Q: Which surface of the target does this nanobody cover?

A: It lies across helices and neighbouring loops of large ribosomal subunit protein uL11, where hydrophobic side chains mix with charged ones. None of these binders has been made or assayed, so structures and outcomes alike are computed.

Q: Here is the target: MAKKIMGYIKLQIEAGKATPAPPVGPALGQRGVNIMEFTKAFNEKTKDKMGFKVPVVITVFTDKSFTFVVKQPPASALLMHAAGLKGGSSNPLKNKVAKLTQAQLMEIVNRKIEDLNTDDKEAAAKTIAGSARSIGIEIVD

And here is the starting nanobody: QLQLVESGGGLVQAGGSMRLSCAASRNIEYIIIGWHRQAPGKQRELVAKIFFSITLYADSVKGRFTISRDNTKNTVYLQMNSLKVEDTAVYYCAAGGGNEEEAYWGQGTQVTVSS

Folding the sequences together gives this model.
């Protein structure tokens, strides 16, 4: 029997580290969602993505049950981690141009395409390459 | 909680090779993870880090050490070739989120390079 959707809650939560504290508790509490049930399920589902805040979309039903979908970390967060690693933690200069190979870029693309209901890797690669260049990443062969 | 356990250390002659392993208690695919070392009487220093296939090496080990990972085993490796006496140290596996200080550390494994 199909449940009727009451609404959606969209959050970004640190993977593996959801707690009842704000913003999670108040957002869920306003909709009558069991906060502890959510935090336990989210933390189990996201422990493989520790180190990132991940987007989550929580579907709340009229009987106050819920489902949720965890999306991959934002492409900008993945690219910033990659750029930071290439720039080294010991170099404080902000005008350094980070370089990624096409293969390294495609590794990120392949992880992000899991969020998308599409198989157009060429289009996704162009979009993510544009994002990389906008934050100072040069794509090299 | 992320737990890291190092193995593979020991005694090796200069010029030799050794591979260290770091077993993680969770999937490490999205984690920046790597190796640090601390020689007697010195400060702990970065050796290598890996994120996906993107790597960073300390200048002192470039060309001699290779960091790699196997996500199916939740394990990071440090292949150390052309070892020198100055590579003698306790090697620590460490992980953090992004570019911040590492939040998770292993207990360390001793590597001793004899002349």
């Amino acid at each position: 029997m199909a449940k009727k959707i009451m609404g959606y809650i969209k959050l970004q939560i640190e993977a593996g580290k959801a707690t009842p504290a704000p913003p999670v508790g108040p957002a869920l509490g306003q909709r009558g969602v069991n906060i502890m049930e959510f935090t336990k399920a989210f933390n189990e589902k996201t422990k493989d993505k520790m180190g990132f805040k991940v987007p989550v979309v929580i579907t709340v039903f009229t009987d106050k049950s819920f489902t949720f979908v965890v999306k991959q970390p934002p492409a900008s967060a993945l690219l910033m981690h990659a750029a930071g690693l290439k720039g080294g933690s010991s170099n404080p200069l902000k005008n350094k141009v980070a370089k990624l190979t096409q293969a390294q870029l495609m590794e990120i693309v392949n992880r992000k395409i899991e969020d998308l209901n599409t198989d157009d890797k060429e289009a996704a690669a162009k979009t993510i390459a544009g994002s990389a260049r906008s934050i100072g990443i040069e794509i090299v062969d | 909680q992320l737990q890291l356990v190092e193995s593979g250390g020991g005694l090796v002659q200069a010029g030799g090779s050794m591979r260290l392993s770091c077993a993680a208690s969770r999937n490490i695919e999205y984690i920046i993870i790597g190796w640090h070392r601390q020689a007697p009487g010195k400060q702990r220093e970065l050796v290598a880090k890996i994120f996906f296939s993107i790597t960073l090496y300390a200048d002192s080990v470039k060309g001699r050490f290779t960091i790699s990972r196997d996500n199916t085993k939740n394990t990071v490796y440090l292949q150390m070739n052309s070892l020198k006496v100055e590579d003698t140290a306790v090697y620590y596996c460490a992980a953090g989120g992004g570019n911040e200080e590492e939040a998770y550390w292993g207990q360390g494994t001793q590597v001793t390079v004899s002349s």

How are the trials compared?

A: Each trial edits the binder and is judged against the template, meaning the best design so far. Numbering is sequential along each chain and follows no antibody scheme.

Q: What do Glu29Tyr in CDR1 and Phe51Ser in CDR2 do?

A: Predicted affinity falls. In the template, Glu29 forms a salt bridge with target Arg111, and Phe51 rests against target Phe52, His81 and Ala82. The variant cannot be placed reliably, and losing either the charge or the ring could be responsible.

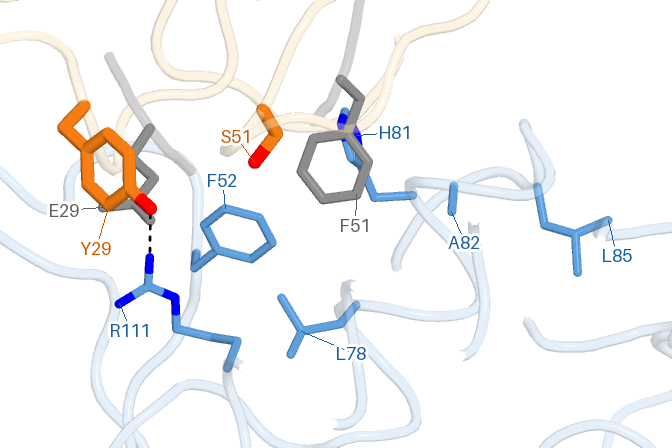
Phe51Ser and Glu29Tyr near target Phe52, His81 and Arg111, with old side chains gray, new ones orange and target residues blue. These views use one predicted model apiece and draw its polar contacts as dashes; the description keeps to bonds found in a majority of the models.

Q: And Ile31Tyr, in CDR1?

A: Predicted binding is improved, and Tyr31 enters the template. Isoleucine only grazes target Met50, whereas tyrosine meets target Asp48 and hydrogen-bonds to the backbone of target Lys47. Its length and hydroxyl probably suit this polar loop.

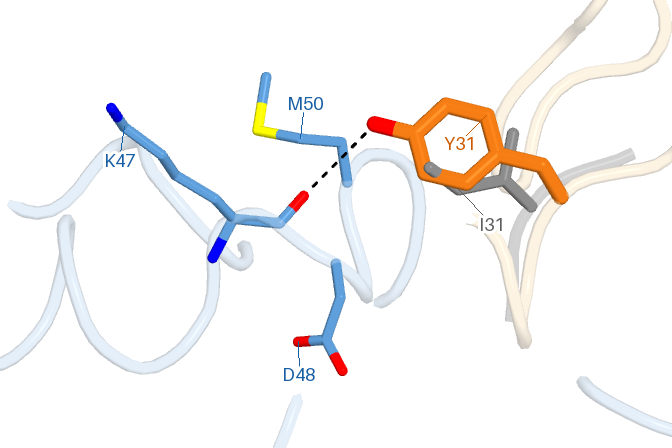
Ile31Tyr beside target Lys47, Asp48 and Met50.

Q: What about Phe52Leu, in CDR2?

A: Predicted binding is reduced. The binder's phenylalanine touches target Glu107, Ile108 and Arg111, while leucine keeps only Arg111. In this pose, the smaller side chain seems to cover too little of the helix.

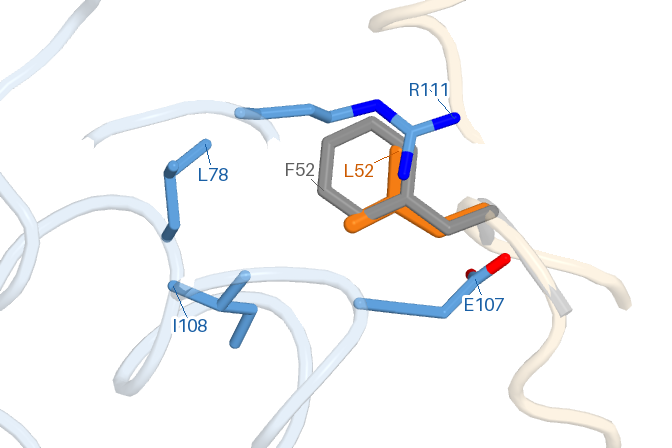
Phe52Leu near target Glu107, Ile108 and Arg111.

Q: How does Tyr31His fare with Ile50Tyr, in CDR2?

A: Predicted affinity falls sharply. The trial replaces the tyrosine that reaches target Lys47 and Asp48, and enlarges a residue that hardly meets target Leu85. No dependable binding geometry emerges, so contacts cannot assign the blame.

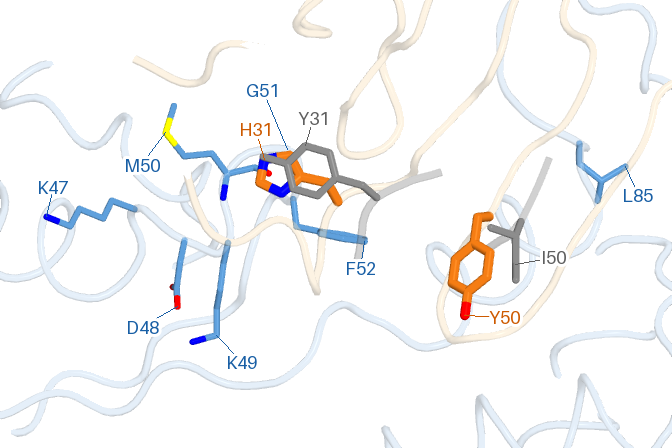
Tyr31His and Ile50Tyr with target Lys47, Asp48 and Leu85.

Q: What follows from Asn99Val, in CDR3?

A: Predicted affinity rises slightly, and the edit is kept. Asparagine only brushes target Gly51, while valine settles against target Gly84 and Leu85. That nonpolar contact may just outweigh the backbone hydrogen bonds that binder Gly98 loses.

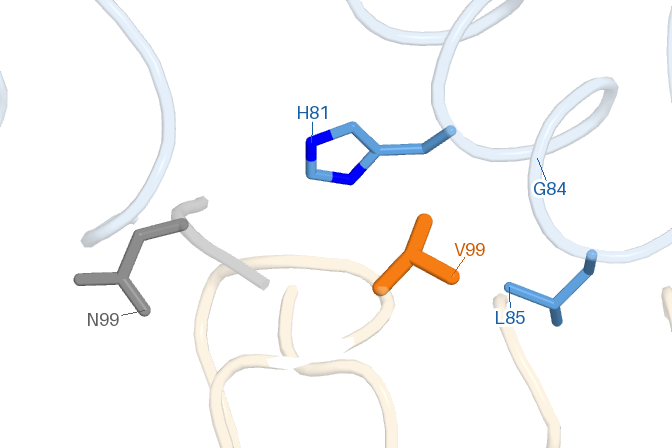
Asn99Val near target Gly84 and Leu85, with the old binder laid onto the new pose.

Q: And Glu29Tyr together with Val99Met?

A: Predicted binding is greatly reduced. The edits remove the charge paired with target Arg111 and the valine beside target Gly84 and Leu85. The resulting pose is too uncertain to explain the drop.

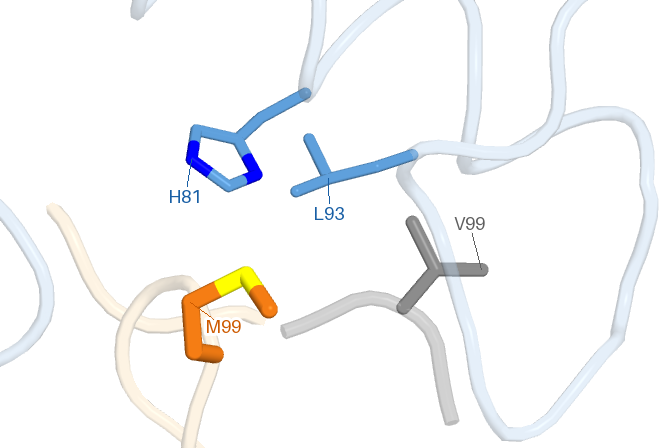
Val99Met near target His81 and Leu93, with the old binder laid onto the new pose.

Q: What happens when Ile32Thr in CDR1 and Phe52Leu join Gly96Leu and Gly98Ala in CDR3?

A: Predicted affinity rises, and all four edits enter the template. The binder shifts position. Its Thr32 trades isoleucine's contact with target Leu85 for one with Leu93 and a hydrogen bond to target His81.

Where the glycines offered little, Leu96 reaches target Asn91, Leu93 and Lys94, and its backbone bonds to target His81. Ala98 lies against target Phe52 and His81 and pairs with the backbone of target Gly51. Binder Leu52 touches target Glu107 and Arg111, giving up Leu78 and Ile108, and binder Val99 now meets target Glu14. Replacing glycines may also stiffen CDR3, but no single edit can take the credit.

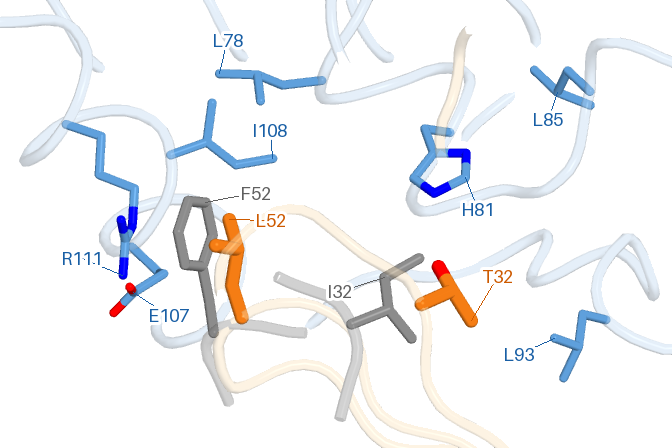
Phe52Leu and Ile32Thr with target His81, Leu93, Glu107 and Arg111.

Q: What about Ile54Phe, in CDR2, with Val99Glu?

A: Predicted affinity falls steeply. The pose moves, and Phe54 adds target Ala82 and Ile108 to its neighbours. Glu99 gains a salt bridge to target Lys17, but sits near the negative target Glu14 and loses valine's backbone bond to Gly51. Repulsion and lost pairing are plausible causes, though the bulkier ring may contribute.

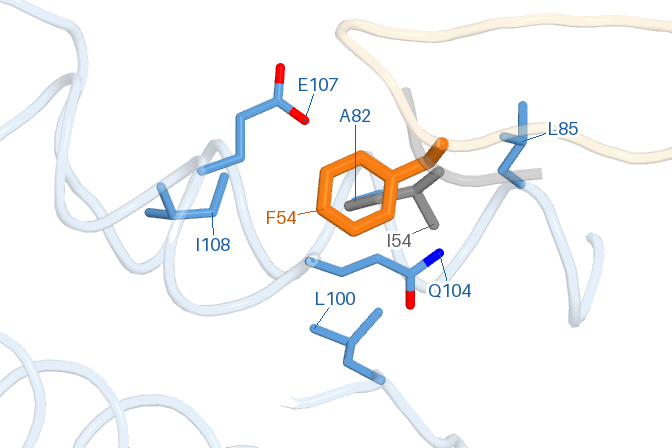
Ile54Phe among target Ala82, Leu100, Gln104 and Ile108.

Q: And the combination of Glu29Gly, Ser53Gly, Leu56Ile and Val99Lys?

A: Predicted binding is slightly reduced. In a shifted pose, Gly29 gives up the salt bridge to target Arg111. Lys99 forms one with target Glu14, perhaps partly offsetting its lost backbone bond to target Gly51. In CDR2, position 53 stays marginal, and position 56 moves from target Val97 to Leu85 and Lys86.

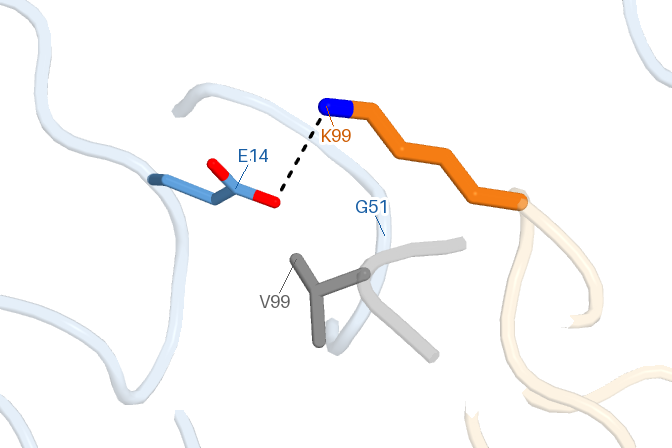
Val99Lys near target Glu14 and Gly51, with the old binder laid onto the new pose.

Q: How do Glu29Asp and Leu96Phe compare with the template?

A: Predicted affinity falls. Aspartate keeps the charge but loses the salt bridge to target Arg111, presumably because it is shorter. Phe96 retains the backbone bond to target His81 but lacks leucine's contacts with target Asn91, Leu93 and Lys94. Either edit could matter.

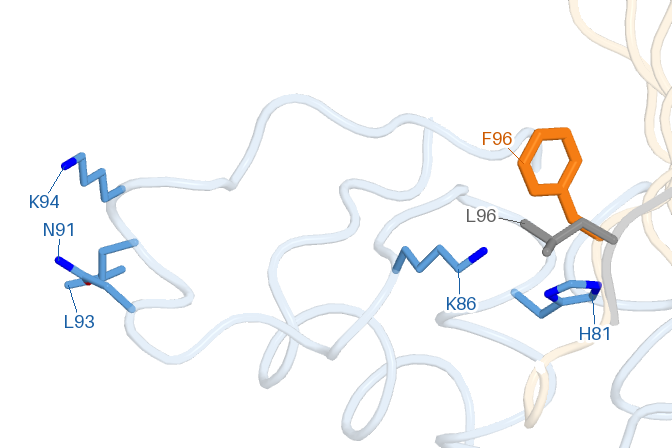
Leu96Phe with target His81, Asn91, Leu93 and Lys94.

Q: What does Glu29Gly do alone?

A: Predicted binding is essentially unchanged, so the template keeps Glu29. The salt bridge to target Arg111 disappears, while binder Tyr30 gains a backbone bond to target Met50. The bridge appears dispensable here, possibly because glycine lets the loop adjust.

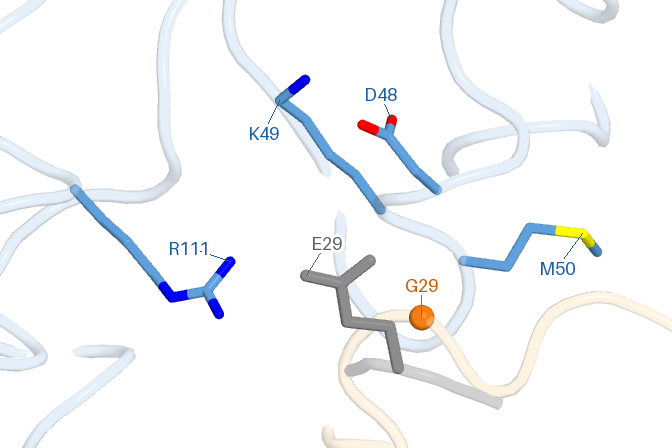
Glu29Gly near target Asp48, Met50 and Arg111.

Q: And Ile33Val, in CDR1, with Leu56Asn?

A: There is a slight rise in predicted affinity, and both are carried forward. Ile33 skims target Leu93 and Leu56 touches target Val97, yet neither replacement holds a lasting contact. Binder Thr32 gains contact with target His81, so the benefit may be indirect.

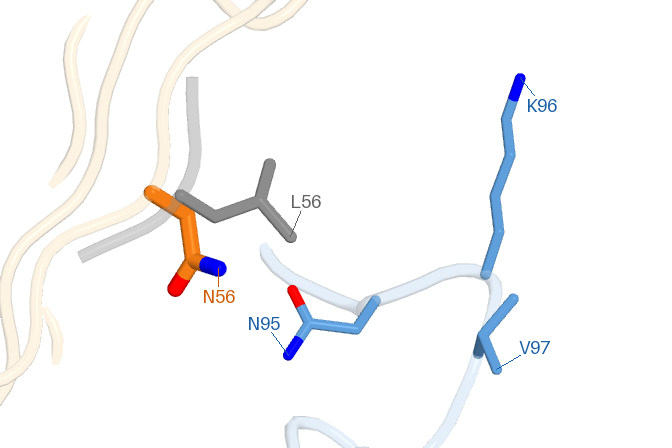
Leu56Asn near target Asn95, Lys96 and Val97.

Q: What if Val99Asn restores the starting residue?

A: Predicted binding is greatly reduced. Valine fits against target Glu14, Gly51 and Phe52 and pairs with the Gly51 backbone. Asparagine merely touches Gly51, and the binder shifts. Valine seems to matter more in the template's current pose than when it was introduced.

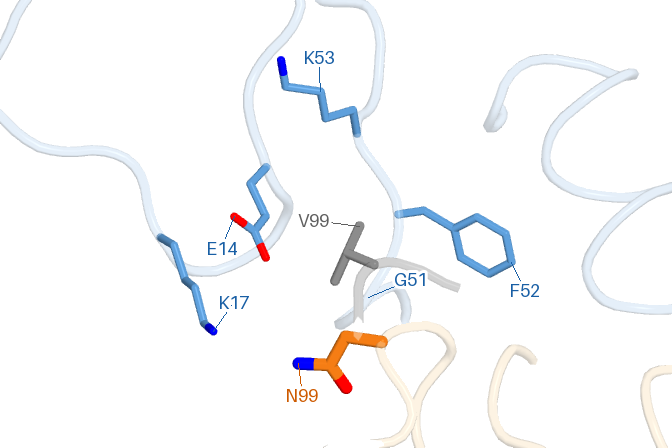
Val99Asn with target Glu14, Gly51 and Phe52.

Q: Suppose Val99Asn comes with Thr32Tyr, Leu52Phe and Leu96Glu?

A: Predicted binding is about unchanged, and the template stays. In a different pose, Asn99 hydrogen-bonds to the backbones of target Gly51 and Gly87. Tyr32 swaps threonine's bonds to target His81 for one to the Ala82 backbone, binder Phe52 reaches target Leu78, and Glu96 loses the bond to target His81. The cost of asparagine apparently depends on the residues accompanying it.

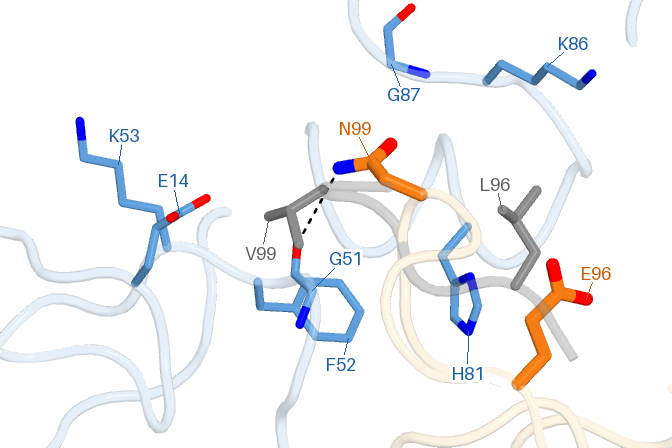
Val99Asn and Leu96Glu near target Gly51, His81 and Gly87.

Q: How about Val99Tyr?

A: Predicted affinity falls a long way. Tyrosine keeps the backbone bond to target Gly51 and touches target Phe52 and Lys53, but leaves Glu14. Binder Tyr30 also loses its hydrogen bond to target Arg111. Backbone pairing alone seems insufficient, and the large ring may fit less well than compact valine.

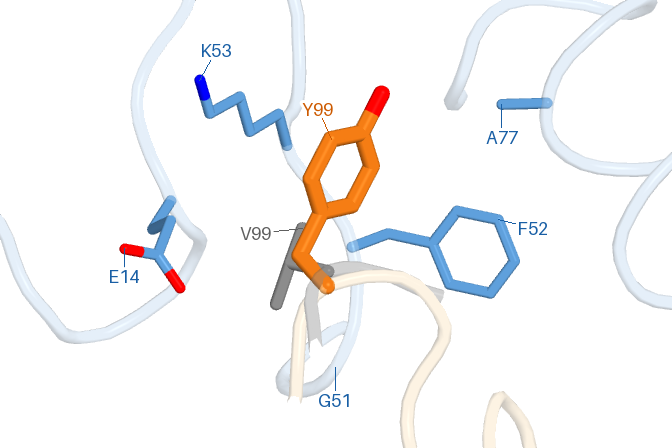
Val99Tyr beside target Glu14, Gly51, Phe52 and Lys53.

Q: What does Ser53Gly do by itself?

A: Predicted binding is slightly improved, and Gly53 joins the template. Serine rests against target Glu107, which glycine scarcely reaches. The contacts do not explain the gain, though glycine might ease the CDR2 turn.

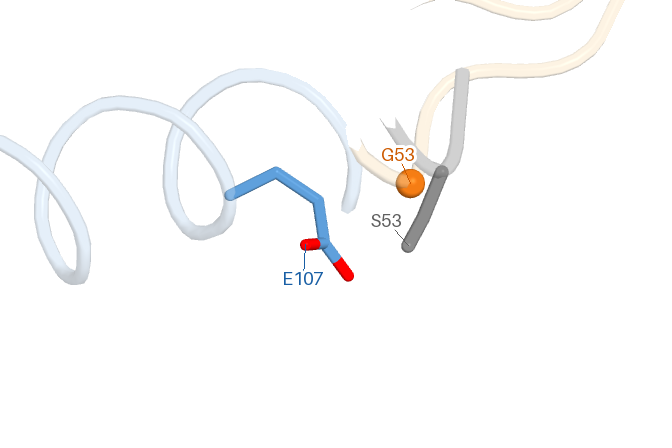
Ser53Gly beside target Glu107.

Q: And Thr55Pro, also in CDR2?

A: Predicted affinity falls. The backbone bond to target Gln104 survives, but binder Thr32 loses part of its hold on target His81, and binder Tyr30 its bond to target Arg111. Proline's rigidity may disturb how the neighbouring loop sits.

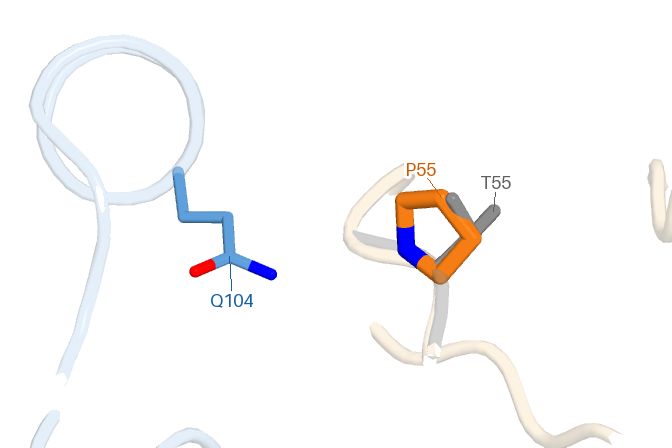
Thr55Pro beside target Gln104.

Q: What comes of Ile54Thr with Thr55Tyr?

A: Predicted binding is reduced a little. Thr54 keeps isoleucine's contacts with target Gln104 and Glu107 but loses the hydrophobic Ile108, while Tyr55 lacks the backbone bond to target Gln104. Either change could loosen CDR2 on this helix.

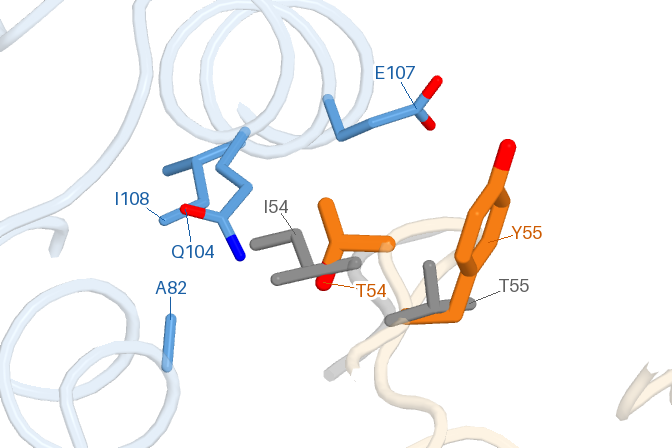
Ile54Thr and Thr55Tyr near target Gln104, Glu107 and Ile108.

Q: How does Val99Asn alone fare on the present template?

A: Again predicted affinity falls sharply. Asparagine loses valine's contacts with target Glu14 and Phe52 and the backbone bond to Gly51. As the pose shifts, binder Arg26 and Tyr31 leave target Met50, suggesting that valine helps position more than its own loop.

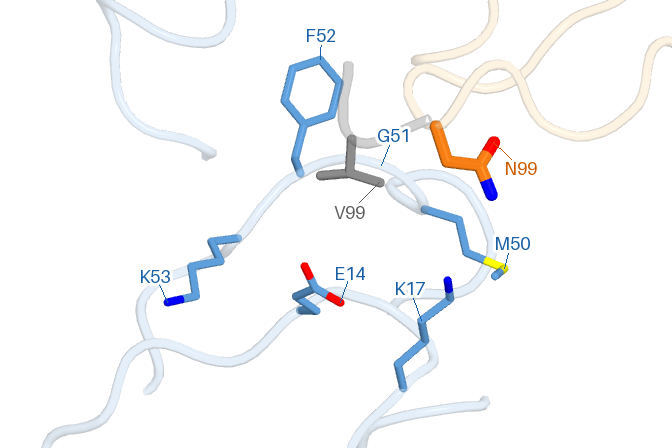
Val99Asn with target Glu14, Met50, Gly51 and Phe52.

Q: Which design comes out best overall?

A: The template that includes Ser53Gly, with this sequence: QLQLVESGGGLVQAGGSMRLSCAASRNIEYYTVGWHRQAPGKQRELVAKIFLGITNYADSVKGRFTISRDNTKNTVYLQMNSLKVEDTAVYYCAALGAVEEEAYWGQGTQVTVSS

It carries Ile31Tyr, Ile32Thr, Ile33Val, Phe52Leu, Ser53Gly, Leu56Asn, Gly96Leu, Gly98Ala and Asn99Val. Its predicted binding is greatly improved over the start, and its interface is modelled with moderate confidence.

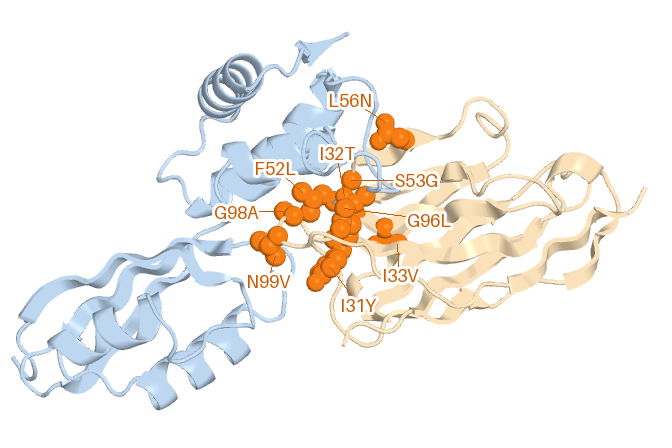
The final complex, with the target pale blue, the binder pale orange and side chains that differ from the start as orange spheres.

Q: What does this target want from a binder?

A: The predictions favor a CDR3 whose backbone pairs with target Gly51 while nonpolar side chains cover target Phe52 and His81. Compact Val99 has the clearest support, with Leu96 and Ala98 supported as part of a group.

In CDR1, they favor Tyr31 against the target loop around Met50 and a hydrogen-bonding residue such as Thr32 beside target His81. Binder Tyr30 is well embedded but never varied, while Glu29 can give way to glycine. In CDR2, they favor hydrophobic residues at 51, 52 and 54 against the target's helices, threonine at 55 and, slightly, glycine at 53.

They disfavor proline at 55 and a lone change to asparagine or tyrosine at 99, and glutamate there is suspect. These preferences depend on context, since Phe52Leu reduces predicted binding alone yet belongs to a combination that improves it.